Designing a minibinder for a YraN family protein

How can a small helical protein cover a surface where oily and charged side chains lie side by side? That is the problem posed by this site on a YraN family protein from Luteibacter. Covering nonpolar groups is generally favorable, but a charge drawn away from water needs a partner.

Target sequence: MHENIRSTLARRVIGDRYEDAARLYLEDHGLRFVRANFLCRFGEVDLVMLEREVLVFIEVRYRRSGSYGGALASVTKAKQQRLISTAHVWFAAHPWDAGRPCRFDVMAFEGDTVEWVRGAFDA

Starting binder sequence: MTENYSSRSPDLRRQAERLLRELRRRGYPPGDAIGLIAIRVAFSNLSYSNKREFVRHARAAARRQ

Co-folded model of the target and the binder:
């Protein structure tokens, strides 16, 4: 019981730190922060950011060294669909953003490497 | 796993430049170096505003290379 609770909290803290790392990296590359951890019943988007007029929905991934596959391969088709559904909820909740182009990015931290895949998949 | 950095502005720049030089000396490409710095800083004791400034200093130093 206690170890499961502690392990869950540790994963949450680590995830929050990598989301901060992704936000810091992307802000340094000119994106503007809009929201972290936008949650709805269909899923969660780790970061919502703005590059000029484009609304960017970002999935943040992190793994230890030795994982196989690239950043895009780590986001399953099911997860892609949940991200797309969550983006639809975003536009319904934020009418000011209606009509903006959008895209889905993946930001991956794996071992000593950083990978930013712009437009990782289509809606 | 908290990193301790001085929060004063000249100290932030010096620390960021030092960390970038270390990573570049180890052969990391610029994108990976900035990403690793962002991770290191994200786990630090700095405020978010100072974390952003740290990364900005690192990128400015990388551009001067």

All structures and binding effects described here come from computation, not from measurement.

One target helix presents nonpolar A21 and L24 and aromatic Y18 and Y25 among charged R17, D20, R23, E27 and D28. Nearby, a target strand carries F109 and a loop carries D112. The binder meets this surface mainly with its second and third helices. Each step mutates the incumbent, meaning the best design so far, and is compared with it. All mutations are in the binder.

1. What happens when F43H replaces a phenylalanine in helix 2 with histidine? Result: Predicted affinity decreases sharply, and the starting design remains the incumbent. Binder F43 lies against target R17 and Y18, whereas the variant cannot be placed on the target with confidence. Histidine is smaller and more polar, so it is probably a poor substitute for a phenyl ring beside a tyrosine and an arginine's hydrocarbon stem.

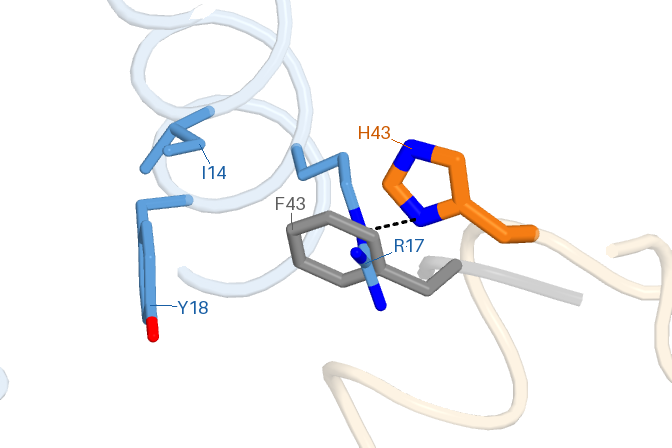
F43H is shown with the old side chain in gray, the new one in orange, and target I14, R17 and Y18 in blue. The close-ups each come from a single predicted structure, whose polar contacts are dashed; a bond that most other predictions lack is treated as absent in the text.

2. How does V41T+R52Q, spanning helices 2 and 3, affect the design? Result: The pair is predicted to impair binding and is dropped. Binder V41 grazes target L24, while T41 makes no lasting contact. Binder Q52 still rests on target L24, but a hydrogen bond replaces arginine's salt bridge to target E27. Either the lost charge pairing or the added polarity at position 41 could be responsible.

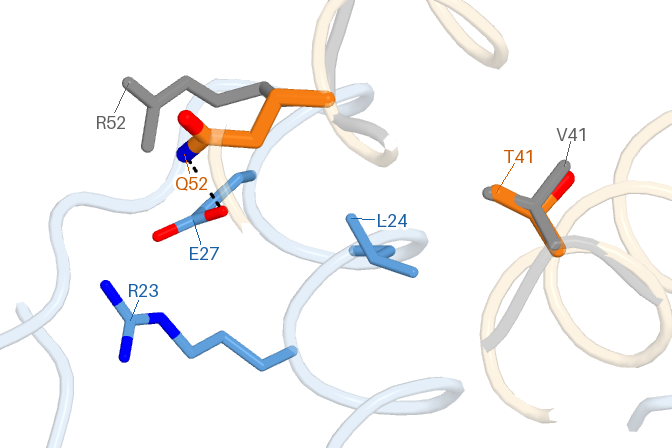
V41T+R52Q is shown with target R23, L24 and E27.

3. What follows from I34S+L36R, both in helix 2? Result: The mutations are expected to hurt binding badly, and neither is kept. In the incumbent, binder I34 sits against target Y25 and binder L36 against target D112. The variant has no reliable bound arrangement. Arginine could in principle pair with that aspartate, but giving up two nonpolar side chains may cost more than such a pairing offers.

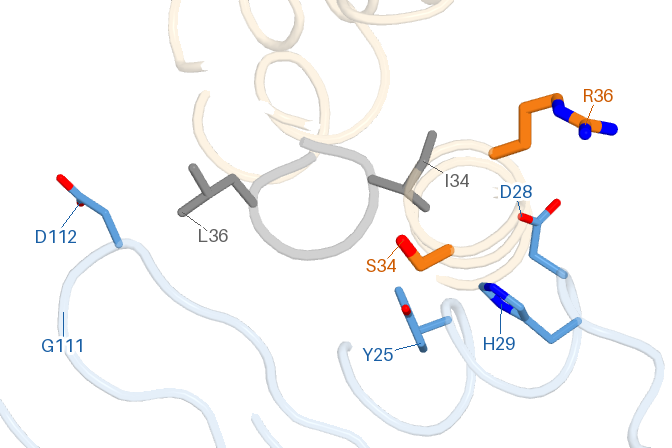
I34S+L36R is laid onto the earlier design's pose, beside target Y25, D28, H29 and D112.

4. What is the effect of F43R+R59H, in helices 2 and 3 respectively? Result: Predicted affinity decreases greatly, so the incumbent stands. The mutations remove both the binder ring that meets target R17 and Y18 and the arginine that forms a salt bridge with target D28. No dependable complex emerges. A new positive charge near target R17 may add repulsion, although the two mutations cannot be judged separately.

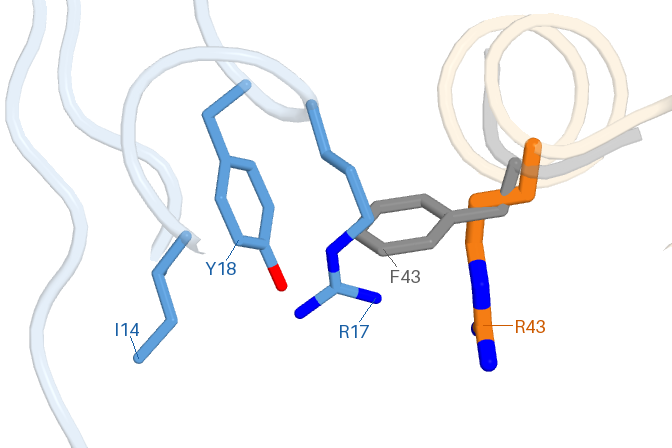
F43R is shown with target I14, R17 and Y18.

5. How does D32H+F43R, entirely within helix 2, fare? Result: It is predicted to be very harmful and is discarded. Binder D32 only brushes target V114 in the incumbent, and the variant's placement is uncertain. The mutation shared with step 4 makes F43R the likelier cause, without clearing D32H.

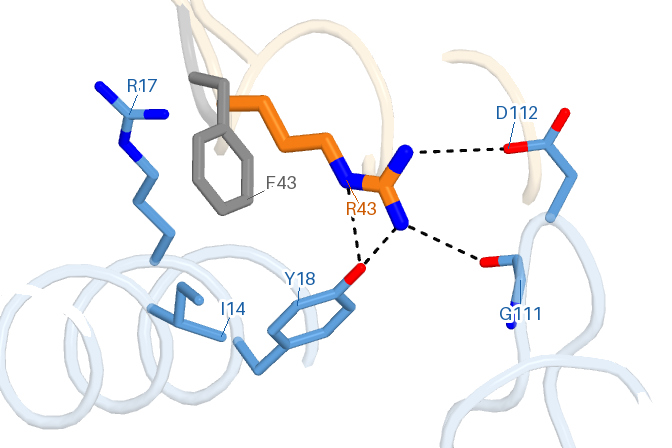
F43R is shown with target I14, R17, Y18, G111 and D112.

6. What does V41I+R56K do in helices 2 and 3? Result: Predicted affinity increases, and both mutations enter the incumbent. Binder I41, like the valine before it, just reaches target L24. Binder K56 gives up arginine's faint contact with target D28, and binder I39 loses its packing against target Y18. These contacts do not explain the gain, and neither mutation can be credited alone.

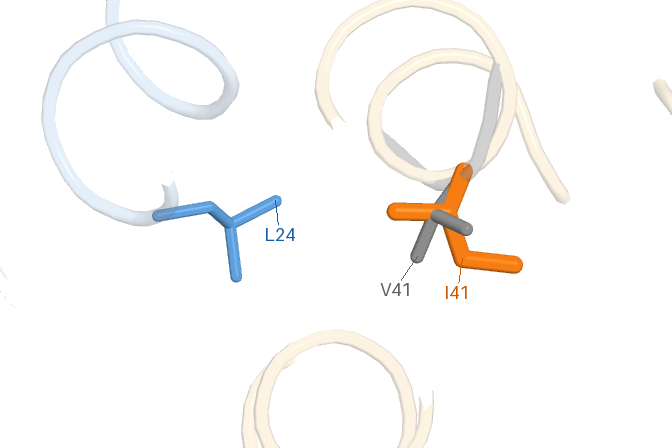
V41I is shown beside target L24.

7. What happens with A42F+S44R, in helix 2 and the following loop? Result: The pair is predicted to impair binding severely and is not kept. Binder A42 nestles against target D20 and A21, while binder S44 skims target R17. The variant finds no trustworthy position. Phenylalanine may be too large for a space that suits a methyl group, and the new arginine may repel target R17.

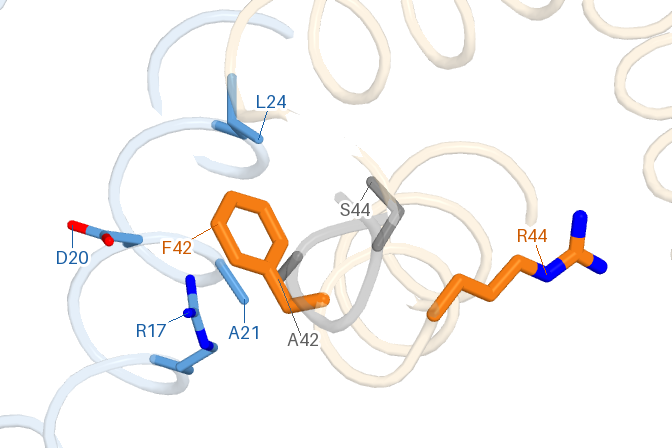
A42F+S44R is shown with target R17, D20, A21 and L24.

8. How does the design respond to F43Y+V55A, in helices 2 and 3? Result: A large decrease in predicted affinity leaves the incumbent unchanged. Binder F43 contacts target R17 and Y18, and binder V55 contacts target L24 and D28, but the variant's contacts cannot be assigned reliably. Tyrosine keeps the ring and adds a hydroxyl that may lack room or a partner. Alanine offers less nonpolar surface than valine, so either mutation could matter.

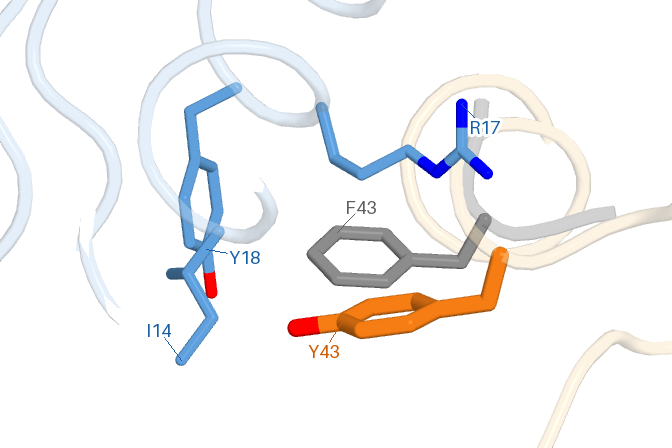
F43Y is laid onto the earlier design's pose, with target I14, R17 and Y18.

9. What comes of F43E+Y48I, which replaces one aromatic residue in each of those helices? Result: It is expected to hurt binding greatly and is dropped. Binder Y48 lies across target D20, R23, L24 and E27, forming hydrogen bonds to R23, E27 and the L24 backbone. An isoleucine side chain cannot make those bonds, and glutamate puts a charge in place of the nonpolar binder F43. Both changes may contribute to the lack of a convincing complex.

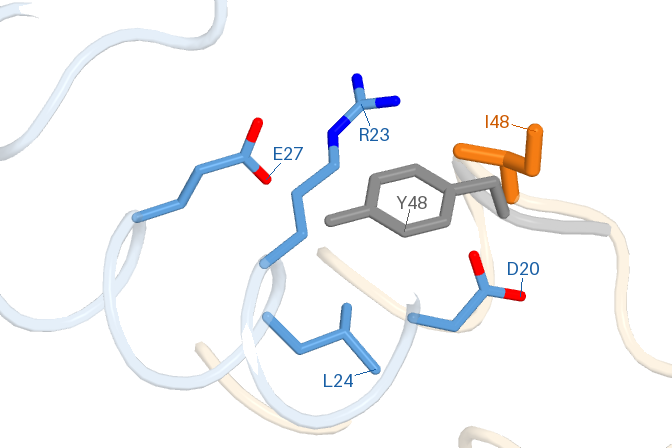
Y48I is laid onto the earlier design's pose, with target D20, R23, L24 and E27.

10. What is the effect of Y28H+F43V, in the loop before helix 2 and in the helix itself? Result: Predicted affinity decreases steeply, and the incumbent stays. Binder Y28 has only a glancing contact with target D112 at this stage, while binder F43 remains against target R17 and Y18. The variant has no well-defined binding mode. Losing the more closely packed ring seems the likelier cause, but this pair cannot establish that.

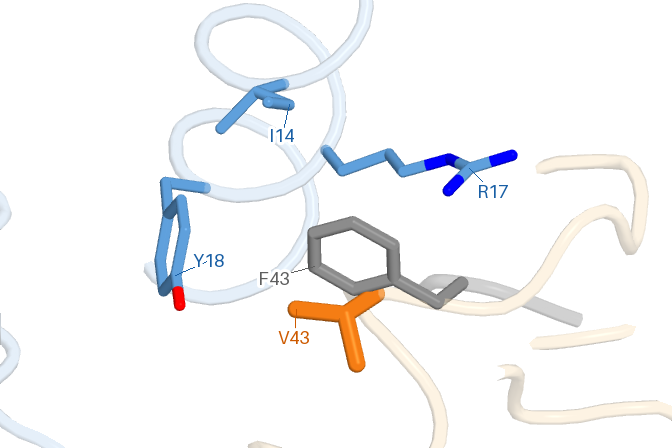
F43V is shown with target I14, R17 and Y18.

11. What does F43V do on its own? Result: The single mutation is predicted to be highly harmful and is not kept. Again the binder cannot be positioned reliably, so F43V is enough to produce a large loss without Y28H. Valine is nonpolar but short and branched, which suggests that target R17 and Y18 favor the reach and flat face of phenylalanine as well as its oiliness.

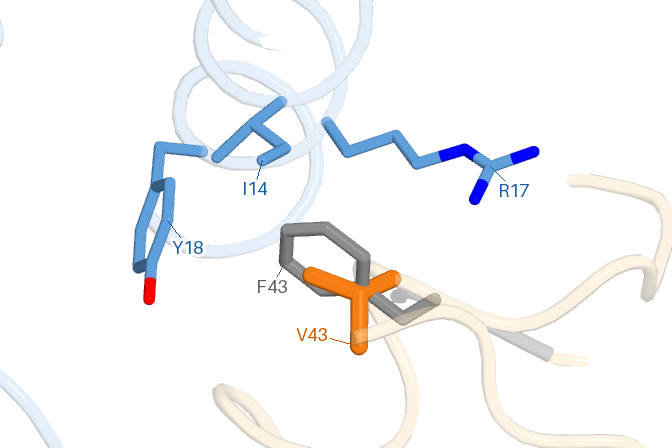
The single mutation F43V is shown beside target I14, R17 and Y18.

12. How does Y28K, in the loop before helix 2, affect the design? Result: It is predicted to improve binding and joins the incumbent. Where binder Y28 merely brushes target D112, K28 forms a salt bridge. A flexible, positively charged side chain suits an acidic loop residue, and because this mutation comes alone, the new pairing is a plausible explanation.

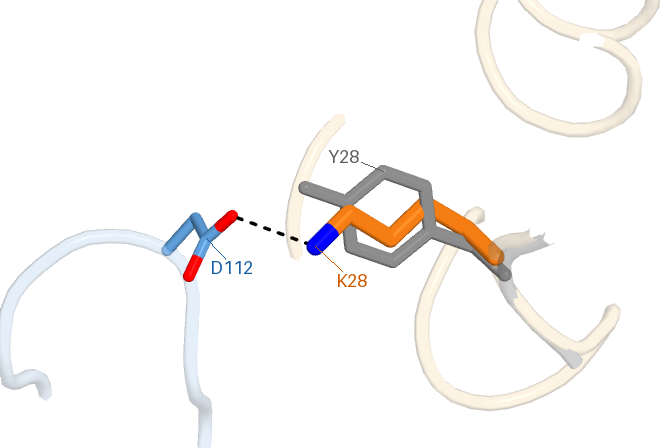
Y28K is shown with target D112.

13. What follows from G31D+I39L, both in helix 2? Result: The pair is expected to help binding, and both mutations carry forward. Binder G31 has no persistent target contact, whereas D31 forms a hydrogen bond to target H29. Binder I39 rests only on target F109, while L39 also reaches target Y18 and A21. Leucine branches farther from the backbone and may fill this nonpolar patch better, but each mutation's share of the gain is unknown.

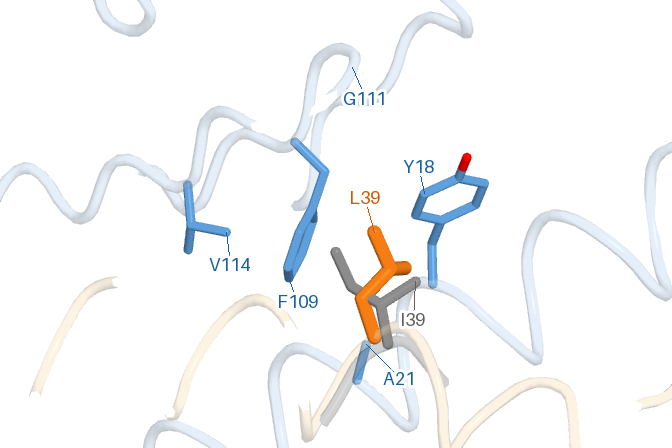
I39L is shown with target Y18, A21, F109, G111 and V114.

14. What happens when Y48H changes the ring at this helix 3 position? Result: Predicted affinity is about the same, so the incumbent keeps tyrosine. Binder H48 retains hydrogen bonds to target R23 and E27 and still lies against R23 and L24. It loses the bond to the target L24 backbone but gains one to target D20. Either ring, each able to pack and form hydrogen bonds, appears adequate here.

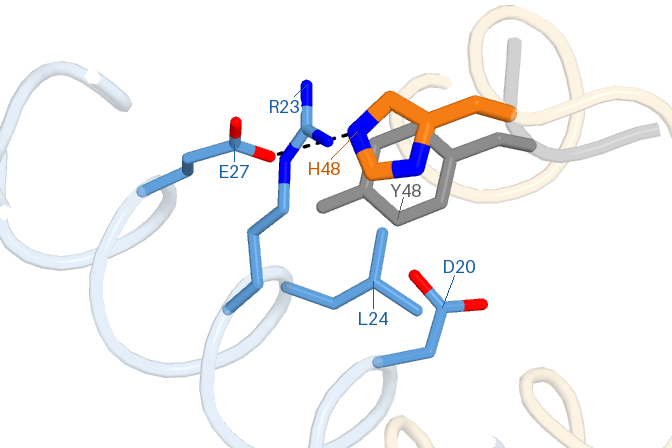
Y48H is shown with target D20, R23, L24 and E27.

15. How does A38W, in helix 2, fare? Result: It is predicted to impair binding drastically, and alanine stays. Binder A38 sits against target Y25, and no credible bound structure emerges with tryptophan. The bulky indole probably cannot fit where the binder and target helices approach closely.

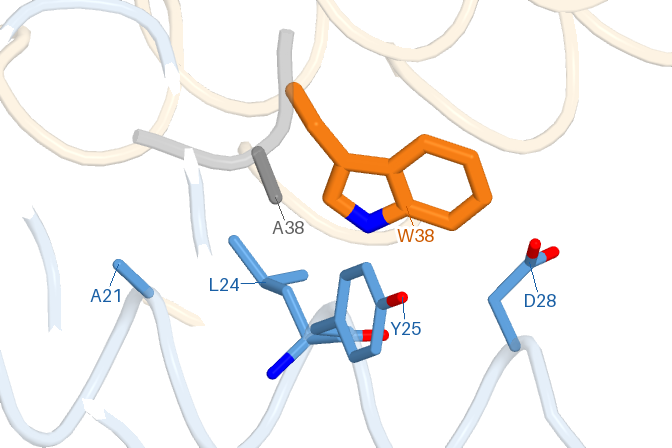
A38W is shown with target A21, L24, Y25 and D28.

16. What does V55I do in helix 3? Result: It is predicted to be harmless but brings no clear gain, so it is not adopted. Binder I55 meets target L24 and D28 just as valine does. Elsewhere, binder A38 gains contact with target A21 and binder R52 is no longer close to the like-charged target R23, while binder K51 loses its salt bridge to target D20. The extra carbon seems to fit, and the other shifts may cancel.

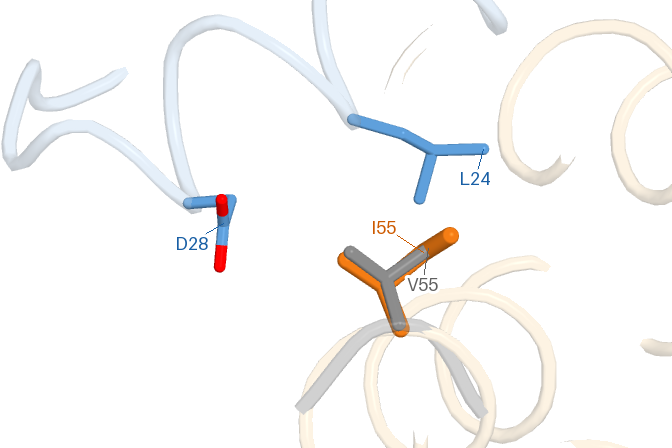
V55I is shown with target L24 and D28.

17. What is the effect of L36E+K51M, in helices 2 and 3? Result: Predicted affinity is essentially unchanged, and the incumbent stands. Binder E36 keeps leucine's contact with target D112 but brings two negative charges together. Binder M51 still lies against target L24, shedding both lysine's salt bridge to target D20 and its proximity to the positive target R17. Gains and losses may balance, though neither mutation is tested alone.

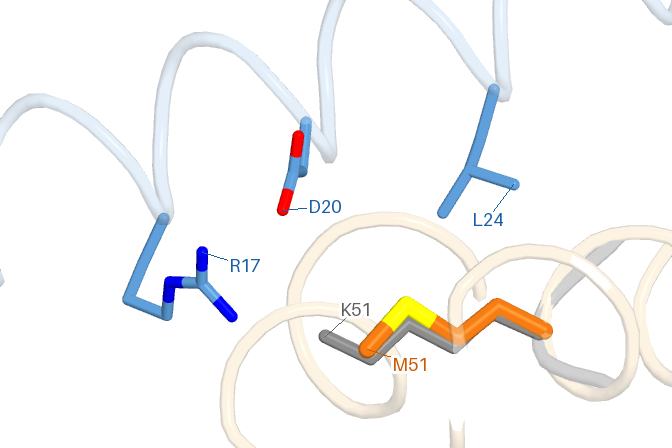
K51M is shown with target R17, D20 and L24.

18. How does the design respond to L39Y, in helix 2? Result: The mutation is expected to hurt binding, so leucine stays. Binder Y39 still meets target Y18 and F109 but loses leucine's contact with target A21. Isoleucine also misses A21, which suggests that leucine's shape matches this patch better than either alternative.

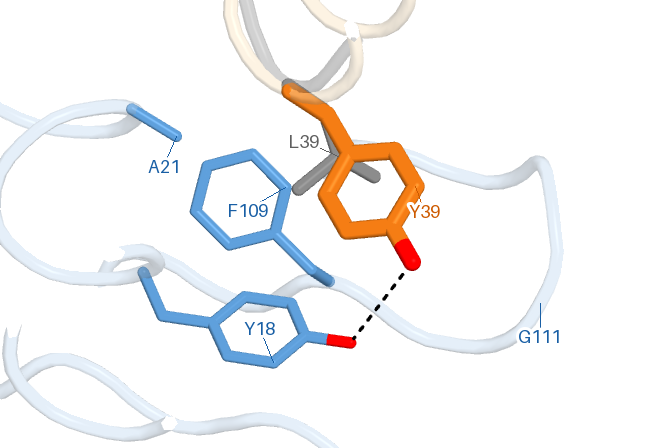
L39Y is shown with target Y18, A21, F109 and G111.

The best design overall is the incumbent from step 13, carrying Y28K+G31D+I39L+V41I+R56K. Its predicted affinity is far higher than that of the starting design, and its interface is modelled with confidence.

Final binder sequence: MTENYSSRSPDLRRQAERLLRELRRRGKPPDDAIGLIALRIAFSNLSYSNKREFVKHARAAARRQ

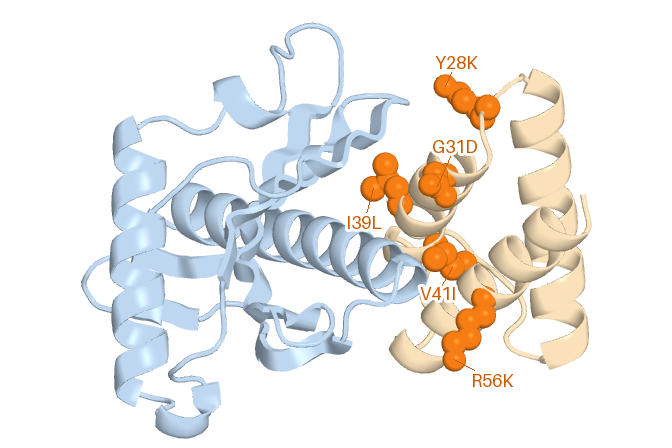
The final complex is shown with the target in pale blue, the binder in pale orange, and side chains that differ from the start as orange spheres.

What does this target want from a binder? The predictions favor a closely fitted nonpolar core on helix 2: phenylalanine at 43 against target R17 and Y18, leucine at 39 against target Y18, A21 and F109, and small residues at 38 and 42. On helix 3, they favor a hydrogen-bonding ring at 48, either tyrosine or histidine, and accept valine or isoleucine at 55. Around this core they favor polar partners, most clearly lysine at 28 for target D112. Binder D31 pairing with target H29, binder R59 pairing with target D28, and keeping binder I34 and R52 are supported only by paired mutations.

The predictions argue against histidine or valine at 43, tryptophan at 38 and tyrosine at 39. Every other tested replacement of binder F43 also accompanies a large predicted loss, as does added bulk at 42, although in each case a second mutation may share the blame.